The starting design was an antibody Fv modelled against a NIPSNAP domain-containing protein from Mesorhizobium, with CDR-H3 lying across the target's helices and strands and CDR-H1, CDR-H2 and CDR-L1 making contacts around it. All structures and binding outcomes here came from computation, not experiment.

Target sequence: MIYELRHYVPIEGMKDKMRERFARDSLPLFRKTGIKLMDFWETPDTGEIWYVVEWPSEEAVKKGWEDFVQTPEWKEIAARTEQDGPLSTSRGIVLKRPDFVKSEWPMPLHVPDHQ

Starting design: VH: EVQLVESGGGLVQPGGSLRLSCAASGFKFRNSEMNWVRQAPGKGLEWVGEIQLKVHSSTTHYAESVKGRFTISRDDSKNSLYLQMNSLKTEDTAVYYCARIHGPLMDLTSPSRKDHPWGQGTTVTVSS VL: DIVMTQTPLSLSVTPGQPASISCKSSQSVKDNEYFDFLNWVLQKPGQSPQRLIYEASGRASGVPDRFSGSGSGTDFTLKISRVEAEDVGVYYCMQTLELVTFGQGTKLEIK

Numbering runs sequentially along each chain; antibody residues are marked VH or VL, and the rest are the target's. In CDR-H3, VH Leu105 formed a backbone hydrogen bond with Ser90, VH Asp107 paired with Arg21, and VH Leu108 and VH Thr109 rested against Trp65. VH Arg30 and VH Lys54 formed salt bridges with Glu12, while CDR-L1 met Val61, Lys62 and Val94. This design was the first incumbent, the running best from which each variant was made and against which it was judged.

The first variant, VH D107M, replaced the aspartate that bridged to Arg21 and lay near the like-charged Glu82. It was predicted to bind far worse. No reliable pose emerged, but methionine cannot pair with arginine, so the salt bridge probably mattered more than any relief from repulsion.

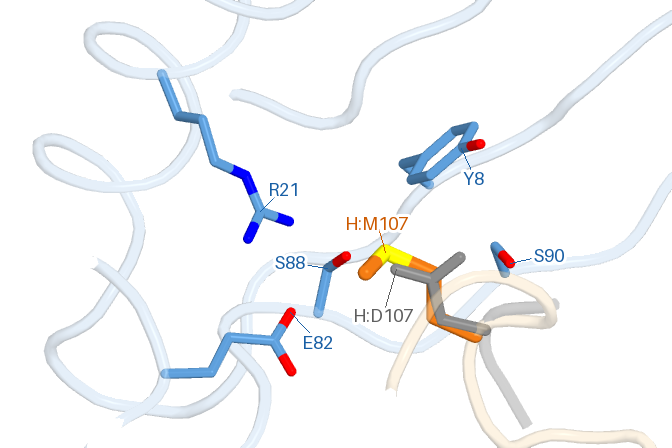
VH D107M is shown with the old side chain in gray, the new one in orange, and target residues including Arg21, Glu82 and Ser90 in blue. Each close-up shows one of several predicted models, with close polar atoms joined by dashes; some don't hold up in repeat predictions, and the text doesn't count them.

Next, VH S110D changed a serine hydrogen-bonded to Glu82, and VL Y34A trimmed a tyrosine lying against Val61 and Val94. The pair ranked far lower, and its contacts could not be established. A carboxylate beside Glu82 would plausibly be repelled, although the two effects were not separated.

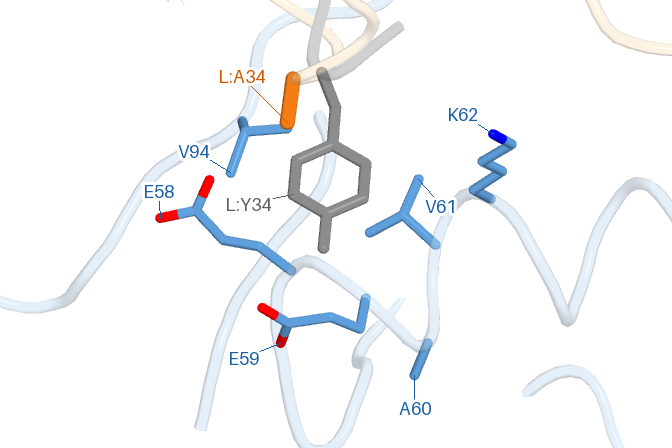
VL Y34A is shown with target Val61, Lys62 and Val94.

VH N31Y altered an asparagine that touched Ile11 and hydrogen-bonded to the Pro86 backbone; it came with VL E55Q, at a glutamate that grazed Lys62. The modelled interaction got weaker, with no dependable structure. Tyrosine may be too bulky beside these target loops, though the lost charge near Lys62 could also have contributed.

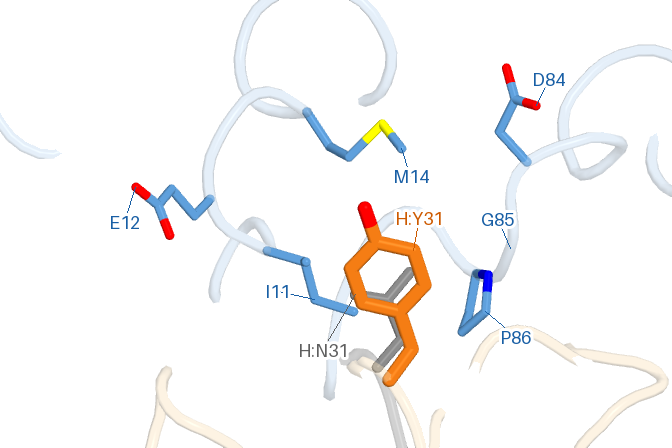
VH N31Y appears beside target Ile11, Glu12 and Pro86.

VH P111F replaced a proline resting on Ala78, while VL N32M replaced an asparagine at the fringe of Gly92, Ile93 and Val94. Together they were computed to be strongly unfavorable. The pose was uncertain, but phenylalanine could both loosen CDR-H3 and crowd the target helix.

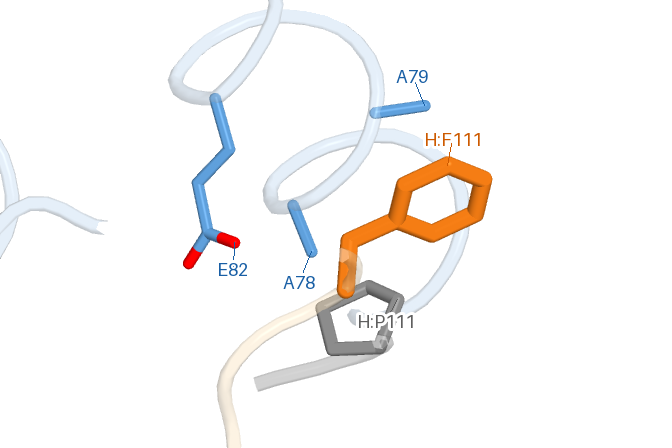
VH P111F is drawn with target Ala78, Ala79 and Glu82.

Another variant combined VH S110T, at the serine bonded to Glu82, with VL Y34W, at the tyrosine against Val61 and Val94. It was predicted to impair binding greatly and could not be placed reliably. Both substitutions keep the original chemistry while adding bulk, which suggests limited room at one site or both.

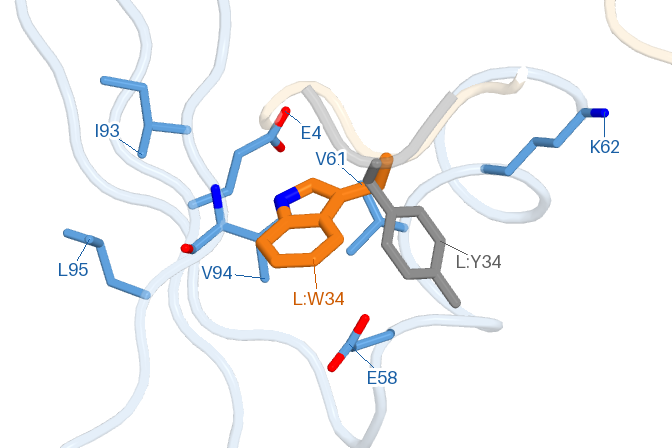
VL Y34W is laid onto the earlier design's pose, near target Val61, Lys62 and Val94.

VH K28H changed a lysine lying against Asp84, and VH D107T changed the partner of Arg21. This variant ranked far below the incumbent. Its geometry was unresolved, but threonine, though polar, is uncharged, so loss of the salt bridge was again a likely contributor.

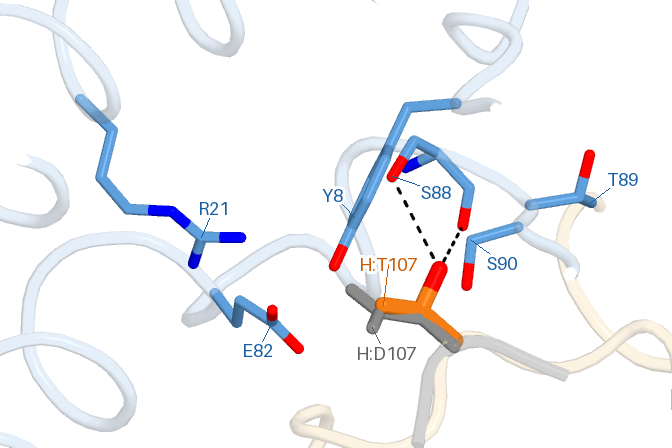
VH D107T is shown among target Tyr8, Arg21, Glu82 and Ser90.

The same aspartate was exchanged in VH D107H, alongside VH V55L at a valine that brushed Val9 and Pro10. The modelled interaction became much weaker, leaving no trustworthy contacts to inspect. Hydrophobic, polar and aromatic replacements had now fared alike, pointing to a need for negative charge opposite Arg21, although only methionine was tested alone.

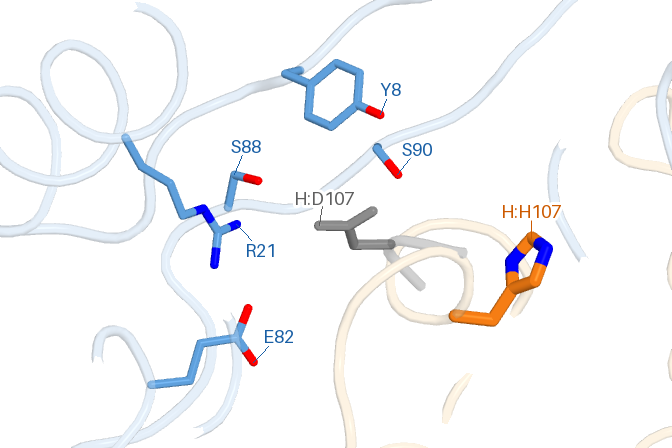
VH D107H appears with target Tyr8, Arg21 and Glu82.

VH P111Y, on its own, replaced the proline against Ala78. Predicted binding was far worse. Even without a credible pose, this isolated the position: the loop probably depends on proline's compact shape, its backbone constraint, or both.

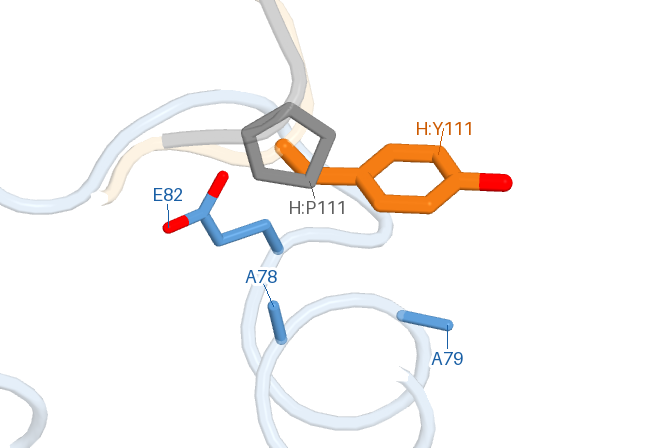
VH P111Y is shown beside target Ala78, Ala79 and Glu82.

VH T109S removed a methyl group from a threonine nestled among Trp65, Phe68, Val69 and Trp74, and VL N32F enlarged the asparagine skirting Gly92 to Val94. The combination was computed to be highly unfavorable, and its placement was doubtful. One methyl can matter in such a hydrophobic pocket, but the added phenylalanine may share responsibility.

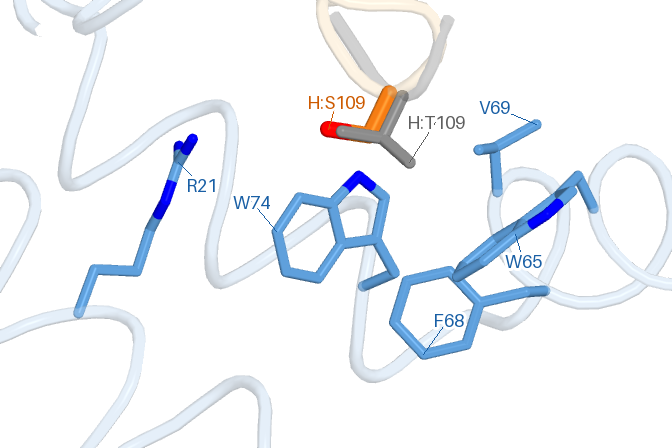
VH T109S is drawn among target Trp65, Phe68, Val69 and Trp74.

The single substitution VH S110K put lysine in place of the serine bonded to Glu82. It ranked far lower, with no settled pose. Opposite charges might seem a natural match, but the results with aspartate, threonine and lysine together suggested that this site needs serine's small size and bonding geometry.

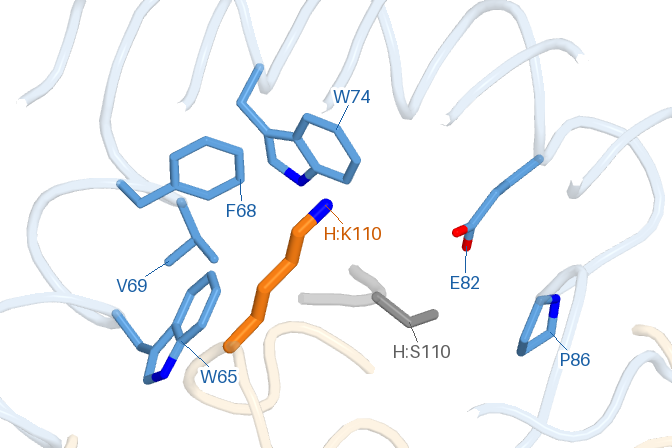
VH S110K is laid onto the earlier design's pose, with target Trp74, Glu82 and Pro86.

VH R113L changed an arginine without a persistent target contact, and VL F35I changed a phenylalanine lying against Lys62. The variant was predicted to bind worse, and its interface remained undefined. A flat ring may cover the lysine's aliphatic stem better than isoleucine does, or the arginine may support CDR-H3 indirectly.

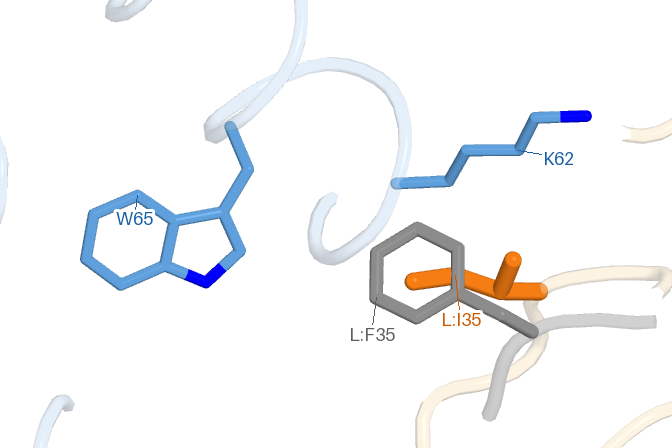
VL F35I appears next to target Lys62 and Trp65.

VH N31S shortened the asparagine that touched Ile11 and bonded to the Pro86 backbone. It was predicted to improve binding and became the incumbent. Serine gave up that hydrogen bond but sat against both Ile11 and Pro86. Elsewhere, VL Glu33 gained a salt bridge with Arg6 while approaching the like-charged Glu4, and VL Tyr34 traded its Val61 contact for a hydrogen bond to Glu58. A smaller residue may have let the whole Fv settle differently, consistent with the earlier tyrosine result.

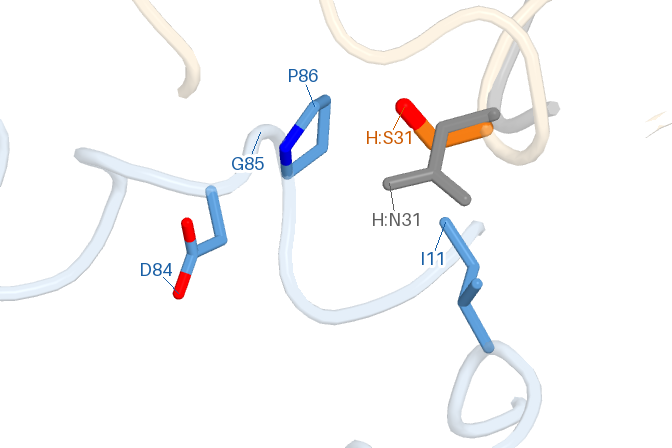
VH N31S is shown with target Ile11, Gly85 and Pro86.

On that background, VL Y34G removed the ring contacting Glu58 and Val94, and VL G58K added a side chain where glycine had made no lasting contact. The modelled interaction got much stronger, and both were carried forward. VL Lys58 formed a salt bridge with Glu66, while VL Gly34 only skimmed Lys62. Among other shifts, VL Asn32 bonded to the Val94 backbone, VH Arg30 reached Ile11, and VL Glu33 lost a hydrogen bond to Gly92. The new charge pair, a less crowded CDR-L1, or both could explain the gain.

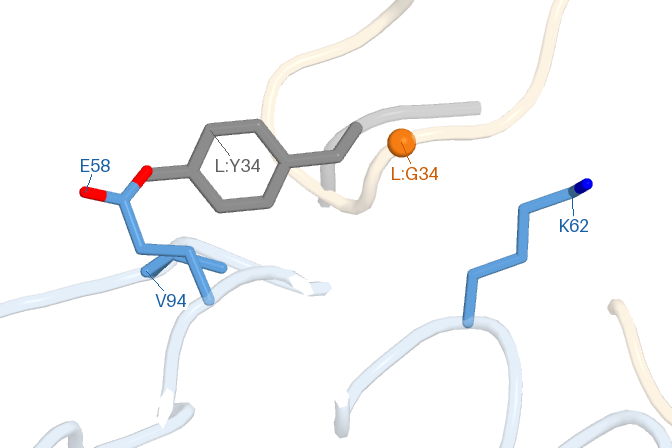
VL Y34G is drawn with target Glu58, Lys62 and Val94.

VH S32F replaced a serine with no stable hold on the target, and VH S112A replaced one that by then only lightly touched Gly85 and Pro86. This variant ranked higher and took over as incumbent. VH Phe32 lay against Pro86, which VH Ala112 still grazed; VH Leu53 gained contact with Thr89, and VH Arg30 left Ile11. Aromatic rings pair well with proline, a plausible source of the improvement, though neither substitution was tested alone.

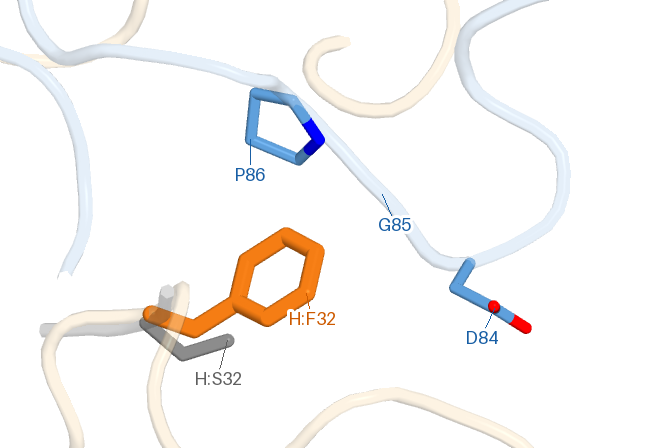
VH S32F appears beside target Asp84, Gly85 and Pro86.

VH F32W enlarged that ring on Pro86, while VH L105K replaced a leucine lying along Thr89 and Arg91 and backbone-bonded to Ser90. The pair was computed to be unfavorable, so the incumbent stayed. Tryptophan still met Pro86, and lysine kept the backbone bond and the Arg91 contact. However, both VH Lys105 and VH Leu53 lacked contact with Thr89. That loss, or positive charge beside Arg91, may have outweighed new contacts from VH Pro104 to Arg91 and VH Met106 to Pro86.

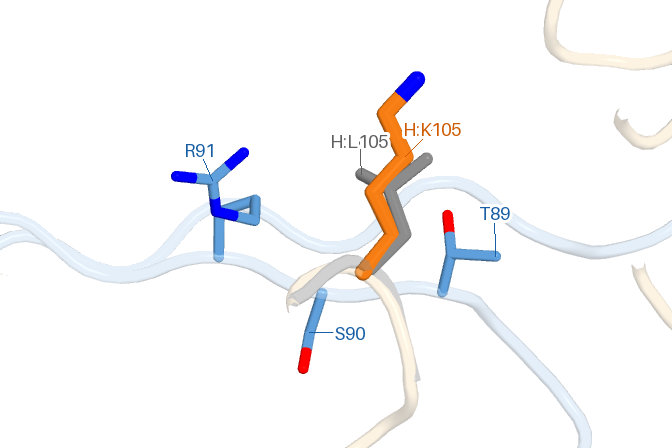
VH L105K is shown along target Thr89, Ser90 and Arg91.

VL N32S shortened an asparagine now resting against Ile93 and Val94. Predicted binding was essentially unchanged, and the incumbent was retained. Serine touched Ile93 and hydrogen-bonded to the Val94 backbone, while VL Glu33 lost its contact with Val94, so the gains and losses probably cancelled.

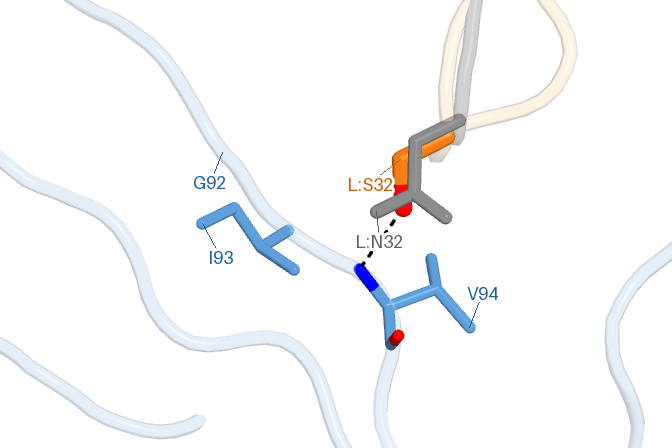
VL N32S is drawn with target Gly92, Ile93 and Val94.

The best design overall carried VH N31S, VH S32F, VH S112A, VL Y34G and VL G58K. It was predicted to bind far better than the start, with a confidently modelled interface.

Its sequence: VH: EVQLVESGGGLVQPGGSLRLSCAASGFKFRSFEMNWVRQAPGKGLEWVGEIQLKVHSSTTHYAESVKGRFTISRDDSKNSLYLQMNSLKTEDTAVYYCARIHGPLMDLTSPARKDHPWGQGTTVTVSS VL: DIVMTQTPLSLSVTPGQPASISCKSSQSVKDNEGFDFLNWVLQKPGQSPQRLIYEASKRASGVPDRFSGSGSGTDFTLKISRVEAEDVGVYYCMQTLELVTFGQGTKLEIK

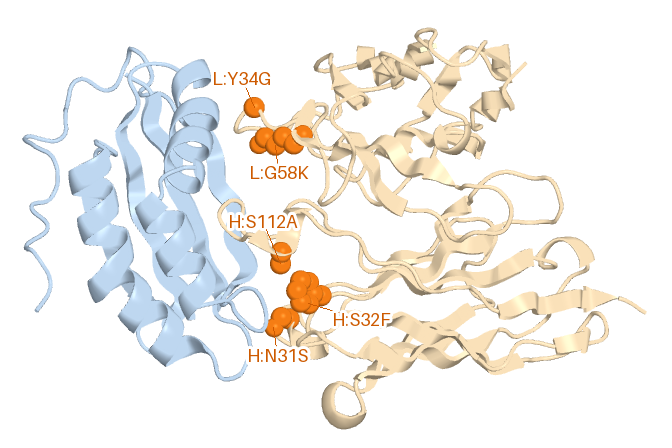
The whole final complex is shown with the target in pale blue, the binder in pale orange, and side chains that differ from the start as orange spheres.

Against this target, the predictions favor a largely conserved CDR-H3: negative VH Asp107 opposite Arg21, VH Thr109 in the aromatic pocket, small VH Ser110 bonded to Glu82, and compact VH Pro111 on Ala78, with VH Leu105 along the strand and VH Leu108 against Arg6 and Trp65. Around that core, they favor a small residue at VH 31 and phenylalanine at VH 32 beside Pro86, a ring at VL 35 against Lys62, and glycine at VL 34 together with a lysine at VL 58 that reaches Glu66. Several of these preferences rest on paired substitutions, and VH Leu108, like the salt bridge from VH Lys54 to Glu12, was never varied. The predictions argue against removing the charge at VH 107, adding bulk at VH 110 or VH 111 and, less certainly, placing a large ring at VH 31 or a positive charge beside Arg91.